User: The target is a putative transcriptional regulator from Caldisphaera.

Target sequence: MSQDKCELTQNLWEKLAKKWTLAVVYNLGKSNGSGFNELKNNIGNISPSSLVERLTELESMGIIKREVIPNKPPRVLYKLTKKGEELYNILDQLVSWYLKNSEVIIGNKEIA

Starting nanobody, numbered sequentially like the target: EVQLVESGGGLVQAGGSLRLSCVASGIDISDDALAWYRQPPGNERDWVATIYQDEIDYADSVKGRFTVSRDNAKNTLYLQMNSLEPEDTATYYCWDINYYIWGQGTLVTVSS

A model of the two together, with the target as the first chain:
Amino acid sequence: MSQDKCELTQNLWEKLAKKWTLAVVYNLGKSNGSGFNELKNNIGNISPSSLVERLTELESMGIIKREVIPNKPPRVLYKLTKKGEELYNILDQLVSWYLKNSEVIIGNKEIA
Amino acid sequence: EVQLVESGGGLVQAGGSLRLSCVASGIDISDDALAWYRQPPGNERDWVATIYQDEIDYADSVKGRFTVSRDNAKNTLYLQMNSLEPEDTATYYCWDINYYIWGQGTLVTVSS
Repeated sequence: MSQDKCELTQNLWEKLAKKWTLAVVYNLGKSNGSGFNELKNNIGNISPSSLVERLTELESMGIIKREVIPNKPPRVLYKLTKKGEELYNILDQLVSWYLKNSEVIIGNKEIA
Repeated sequence: EVQLVESGGGLVQAGGSLRLSCVASGIDISDDALAWYRQPPGNERDWVATIYQDEIDYADSVKGRFTVSRDNAKNTLYLQMNSLEPEDTATYYCWDINYYIWGQGTLVTVSS
């Protein structure tokens, strides 16, 4: 049992802790579906190839799905699955924790 | 209706050059993320390069030898391949990531 959990935890880190992976999930959770360009722009400095790789991996894990909207021409949107929404809720709690603690870690924020 | 058509493949000696074209019809690719992939005989499809606006990424195996460009007026994506090696032998595909449309592919054979 502990060996199985240890292997599952290692797989978790190997898959989900890659740079940008959780940012993709989080950004999709804040929207009701995003196309590739919108998602790239919302995340910011992710390269196009990195975004493709992350979307492919998340789709294969069943965390996101690709939806074809019947337009002319058809549009492709990425959305969270039910499993992906559960992950998003965990991430949103993590973000909330960080924001509550950020004044200690970051200090006062100067914004114009 | 909506399609991508690759051309420019063929037989070339090692050290030679080829220029592949991918002409899009039925869609405007000007603002799209686009990619080149290749499938060596008997193998899985491998990423070659991705372009989005001014951002271009290359696989390590082709960096410095391959160049991606785009001509929006001709609705065409290009792959300039220099210093070709036998390991570059593959069917080359273009992909419009935004519309999730693949071309039919063009075969490149590099002989020793």

Expert: All structures and outcomes here are computed predictions of the binding interface, not measurements.

User: Does predicted binding survive Y52M intact?

Expert: Yes, and it improves, so Met52 enters the working design. Like the tyrosine before it, this CDR2 residue lies against the target's Asn37, Lys40 and Pro48. The unchanged partners don't explain the gain, though a flexible chain may fit this helical surface better than a rigid ring.

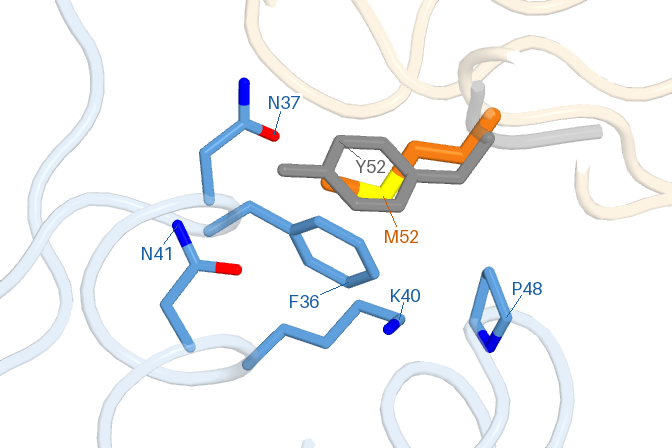
Y52M near the target's Asn37, Lys40 and Pro48, with the old side chain gray, the new one orange and target residues blue. Here and below, any dashes link polar atoms that lie close in one sampled model; the text follows the consensus of the predictions, so the two can differ.

User: Should M52L be considered a gain-of-binding variant?

Expert: No, predicted binding is about the same, and Met52 stays. Leucine keeps the target's Lys40 and Pro48 but loses Asn37. Meanwhile the binder's Asp57 gains a hydrogen bond to target Ser47 and packing against Ser49, which may compensate.

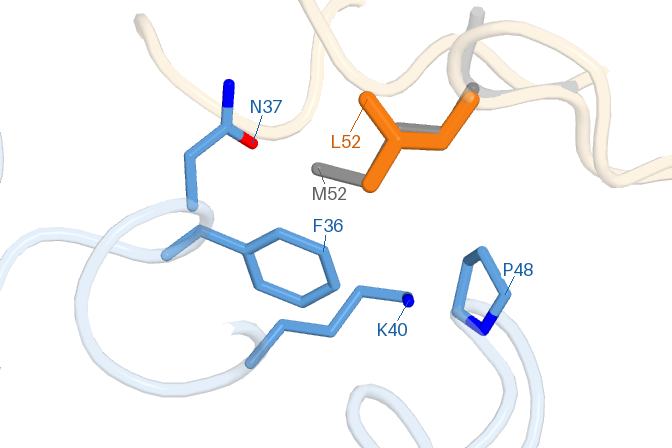
M52L beside the target's Asn37, Lys40 and Pro48.

User: If T50A and E55I were adopted, would they be worth keeping?

Expert: No, predicted binding declines sharply, and the complex cannot be modelled reliably. In CDR2, Thr50 and Glu55 both rest on the target's Pro48, and Glu55 forms a salt bridge with Lys40. Alanine offers less surface and isoleucine has no charge, so either could be responsible.

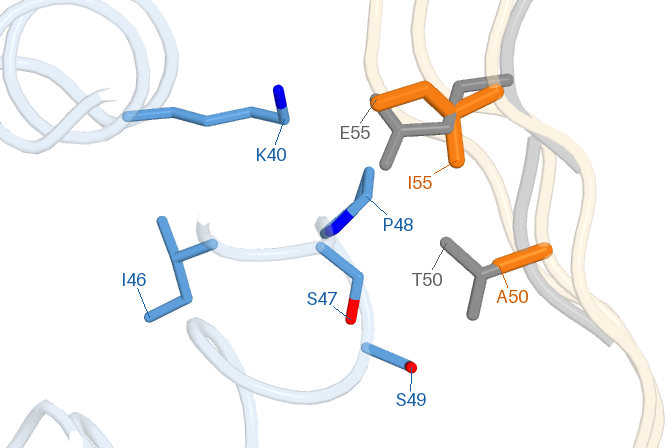
T50A and E55I laid onto the earlier pose, near the target's Lys40 and Pro48.

User: Do I56L and D57E reduce the binder's predicted affinity?

Expert: No, they raise it, and both join the working design. Neither residue at CDR2 position 56 makes lasting contact with the target. Asp57 hydrogen-bonds to target Ser49 in the working design, whereas the longer Glu57 bonds to Ser47, Ser49 and the Ser49 backbone. That reach plausibly helps, though the two mutations are not separated.

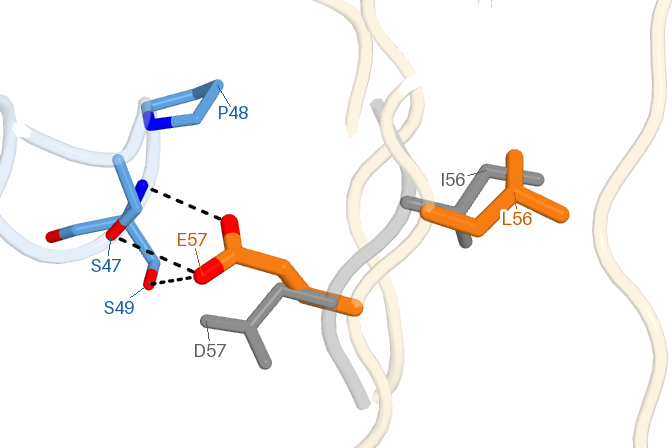
I56L and D57E with the target's Ser47, Pro48 and Ser49.

User: Should I expect T50Y with Y100D to leave binding intact, or change it?

Expert: Expect a large change for the worse, with no trustworthy pose. Thr50 only grazes the target's Pro48 and Ser49, but tyrosine may be too bulky there. In CDR3, Tyr100 hydrogen-bonds to and lies against target Arg66. Aspartate gives up the ring but offers a complementary charge, so its share of the loss is unclear.

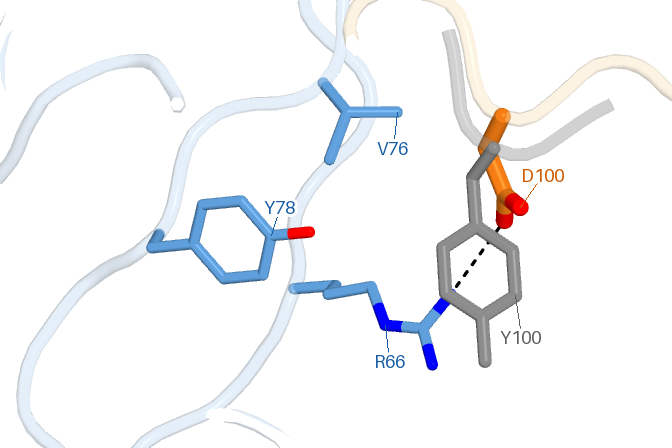
Y100D near the target's Arg66, Val76 and Tyr78.

User: Classify the effect of E57H with Y100D on binding as increased, decreased or unchanged.

Expert: Greatly decreased in the prediction, and the binder's placement is uncertain. Histidine may be unable to reproduce Glu57's hydrogen bonds to the target's Ser47 and Ser49. The ring against target Arg66 goes too, so the cause is unresolved.

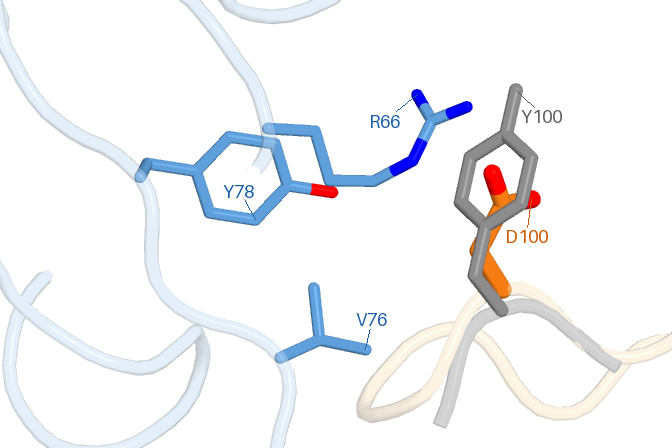
Y100D laid onto the earlier pose, near the target's Arg66.

User: Does binding survive E57L and Y99L intact?

Expert: No, it is predicted to weaken severely, leaving no dependable pose. Leucine's side chain cannot hydrogen-bond to the target's serines as Glu57 does. The other mutation removes the CDR3 ring resting on the target's loop at Pro73 and Pro74, and may contribute.

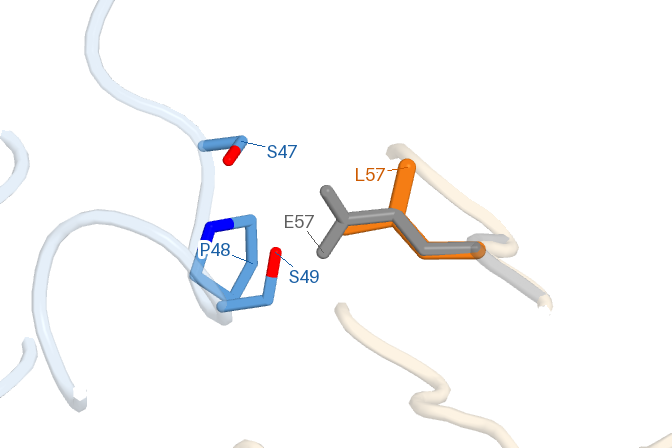
E57L laid onto the earlier pose, by the target's Ser47 and Ser49.

User: Should E57D with N98D be considered a gain-of-binding variant?

Expert: No, it loses much of its predicted binding, and the modelled arrangement is doubtful. Position 57 returns to the shorter acid, while CDR3's Asn98, which hydrogen-bonds to target Asn37, loses its side-chain donor and gains a charge. Earlier designs tolerate Asp57, which casts suspicion on N98D without isolating it.

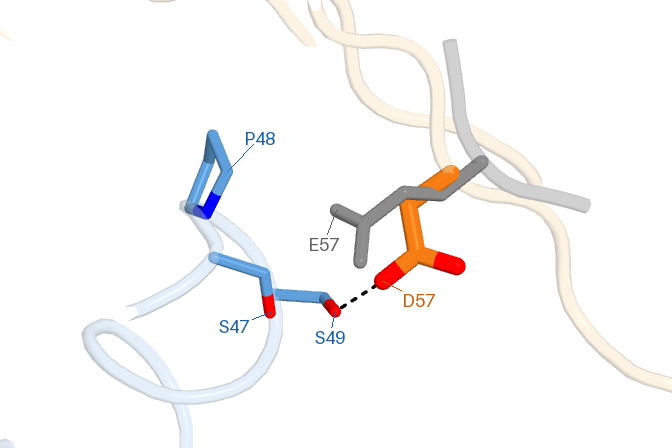
E57D beside the target's Ser47, Pro48 and Ser49.

User: Would Y99R and Y100W be worth keeping for binding purposes?

Expert: No, computed binding falls steeply, and no convincing pose emerges. Arginine puts a charge where Tyr99 meets the target's nonpolar Pro73 and Pro74. Tryptophan is larger than Tyr100 and lacks its hydroxyl, which may upset the contact with target Arg66. Either could matter.

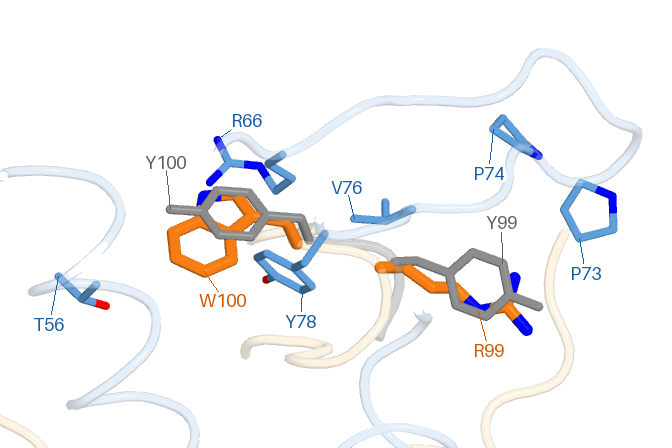
Y99R and Y100W laid onto the earlier pose, near the target's Arg66, Pro73 and Pro74.

User: Do T50Y, Q53E and Y100D together reduce predicted affinity?

Expert: Yes, heavily, and the pose is unreliable. Gln53 in CDR2 has no consistent target partner, and making it acidic does not rescue the pair already tried. Crowding by Tyr50 at the target's Pro48 and Ser49 remains possible, still entangled with the change facing Arg66.

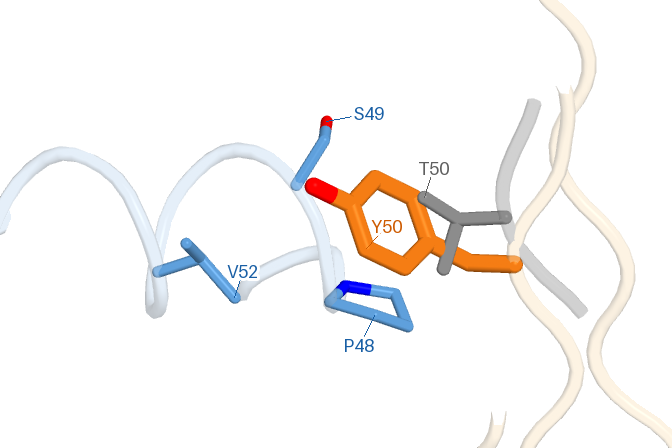
T50Y near the target's Pro48, Ser49 and Val52.

User: Should I expect E55P to leave binding intact, or change it?

Expert: Expect it to become far worse, with no well-defined complex. Glu55 pairs with the target's Lys40 and leans on Pro48. Proline cannot make that salt bridge, and its constrained backbone may also distort CDR2.

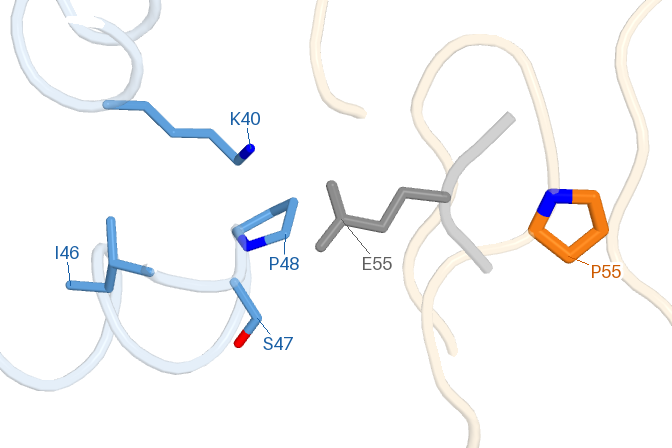
E55P laid onto the earlier pose, near the target's Lys40 and Pro48.

User: How would you classify the effect of N98Y with Y99T on binding?

Expert: Strongly decreased, by prediction, with the binder's position in doubt. A bulky ring replaces the amide that bonds to target Asn37, and a short threonine replaces the ring covering Pro73 and Pro74. Both CDR3 contacts could suffer.

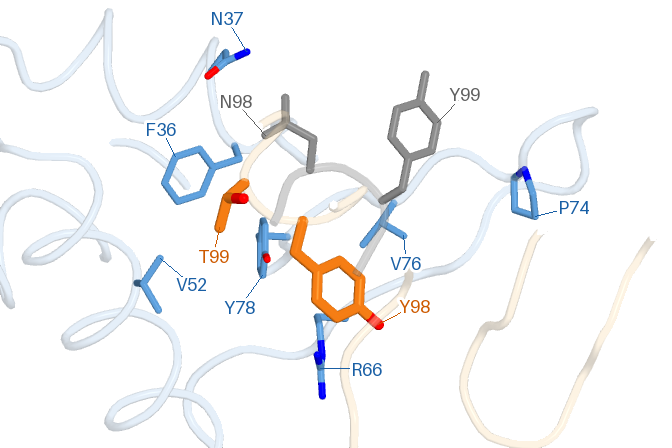
N98Y and Y99T near the target's Phe36, Asn37 and Pro74.

User: Does binding survive D31E, T50I and Y99M intact?

Expert: Yes, it is predicted to improve, and all three enter the working design. In CDR1, Glu31 keeps the backbone hydrogen bond to target Asn37. Ile50 packs against Pro48 and Ser49, which threonine only brushes, and Met99 takes over tyrosine's contacts with Pro73 and Pro74. The binder's Asn98 also gains a backbone-to-backbone hydrogen bond with target Val76. Closer packing and that bond may explain the gain, but no mutation earns the credit alone.

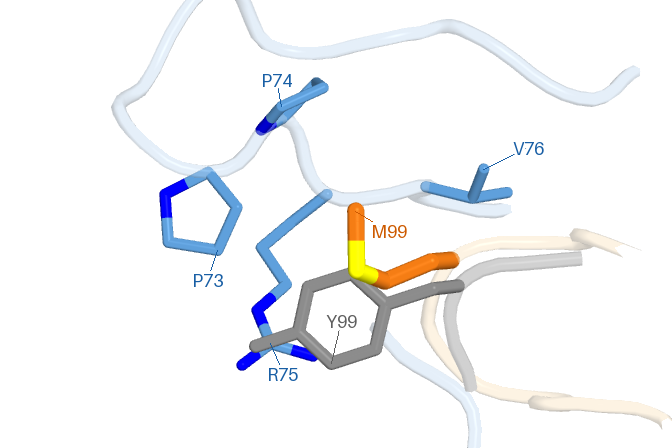
Y99M beside the target's Pro73, Pro74 and Val76.

User: Should I27G with Y100D be considered a gain-of-binding variant?

Expert: Yes, it gains predicted binding, and both mutations are carried forward. Gly27 in CDR1 gives up isoleucine's contact with target Pro73. Tyr100, which by now only packs against target Arg66, becomes an aspartate that forms a salt bridge with it, a plausible source of the gain. The earlier losses involving Y100D may therefore reflect its companion mutations or the different background.

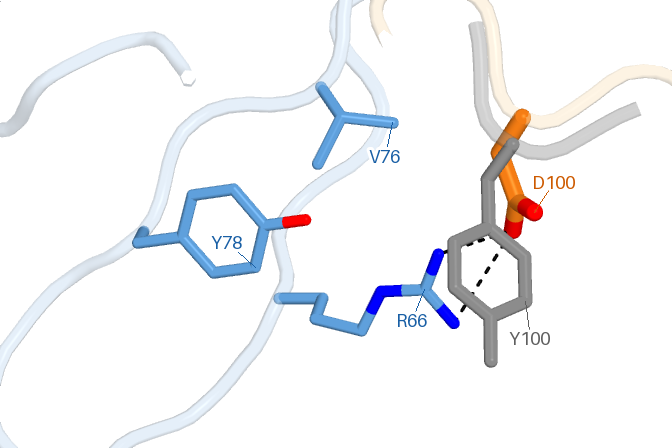
Y100D with the target's Arg66, Val76 and Tyr78.

User: If E57M were adopted, would it be worth keeping?

Expert: No, predicted binding drops a long way. Methionine touches the target's Ser47 and Pro48, but Glu57's hydrogen bonds to Ser47 and Ser49 disappear. This single mutation suggests that nonpolar packing cannot replace an acceptor facing those hydroxyls and backbone.

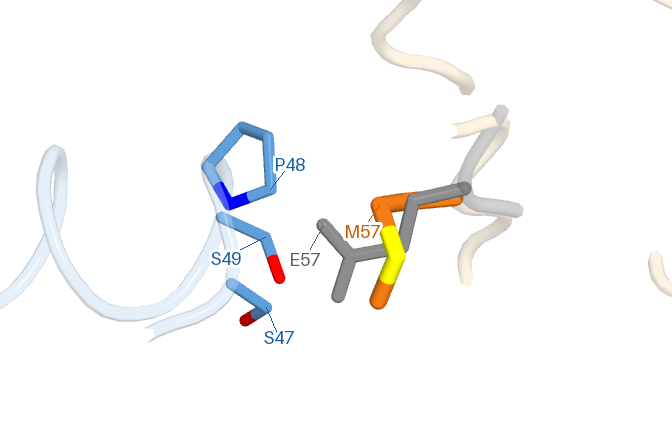
E57M beside the target's Ser47, Pro48 and Ser49.

User: Does E55K reduce the binder's predicted affinity?

Expert: Yes, it reduces it, so Glu55 stays. Lysine still rests on the target's Pro48, but the salt bridge to Lys40 becomes a meeting of two positive charges. Since the packing survives, charge is the likely cause.

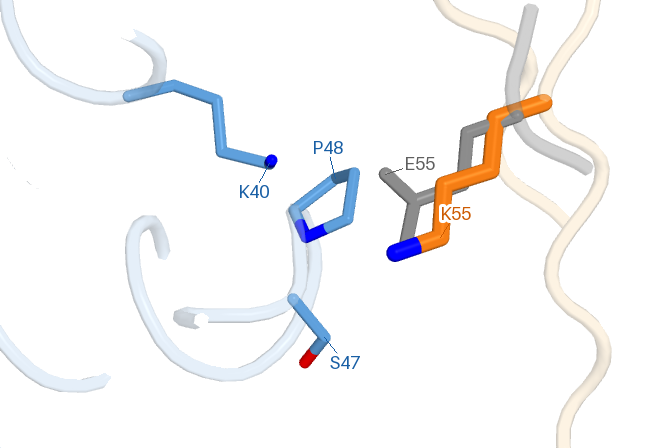
E55K near the target's Lys40 and Pro48.

User: Should I expect A33N with M52N to leave binding intact, or change it?

Expert: Expect a large change for the worse. In CDR1, Asn33 keeps alanine's contact with target Phe36 and adds a hydrogen bond to Asn37, but the binder's Glu31 and Asn98 lose their bonds to that residue. Met52 covers the target's Phe36, Asn37, Lys40 and Pro48, whereas Asn52 merely skims Pro48. Lost packing and disrupted bonding probably outweigh the new bond.

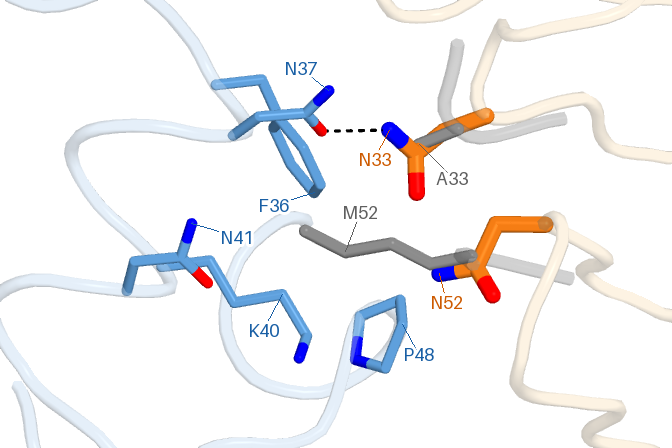
A33N and M52N near the target's Phe36, Asn37, Lys40 and Pro48.

User: Which design is best overall, and what does this target want?

Expert: The best carries I27G, D31E, T50I, Y52M, I56L, D57E, Y99M and Y100D. It is predicted to bind far better than the start, with a confidently modelled interface.

Final sequence: EVQLVESGGGLVQAGGSLRLSCVASGGDISEDALAWYRQPPGNERDWVAIIMQDELEYADSVKGRFTVSRDNAKNTLYLQMNSLEPEDTATYYCWDINMDIWGQGTLVTVSS

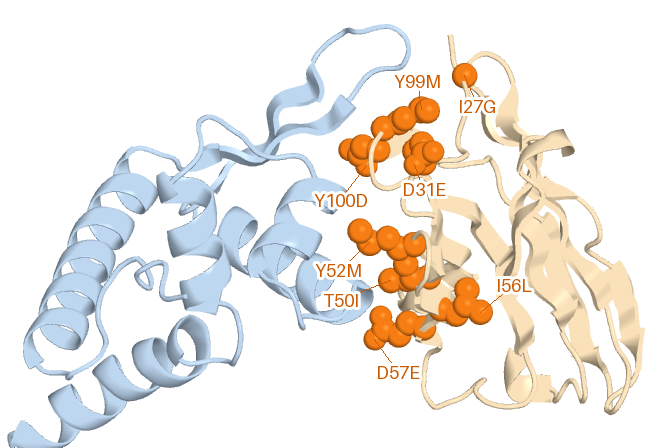
The final complex, with the target pale blue, the binder pale orange and side chains that differ from the start as orange spheres.

The predictions favor acidic binder residues facing the target's basic ones: Glu55 at Lys40 and, in this background, Asp100 at Arg66. Asp32 also pairs with target Arg75, though it is never varied. The target's Ser47 and Ser49 appear to want a long hydrogen-bond acceptor, Glu57.

They also favor medium-sized nonpolar side chains: methionine or leucine at binder position 52 over the target's Lys40 and Pro48, Ile50 against Pro48 and Ser49, and Met99 on Pro73 and Pro74. The binder's Ala33 and Ile97 cover target Phe36, while Trp47 meets Ser49 and Trp95 meets Val52. Asn98 and the Glu31 backbone hold target Asn37.

The clearest things to avoid are lysine or proline at binder position 55 and a nonpolar residue at 57. On weaker evidence from combined mutations, the predictions also disfavor tyrosine at 50, asparagine at 33 and 52 together, and replacing Asn98.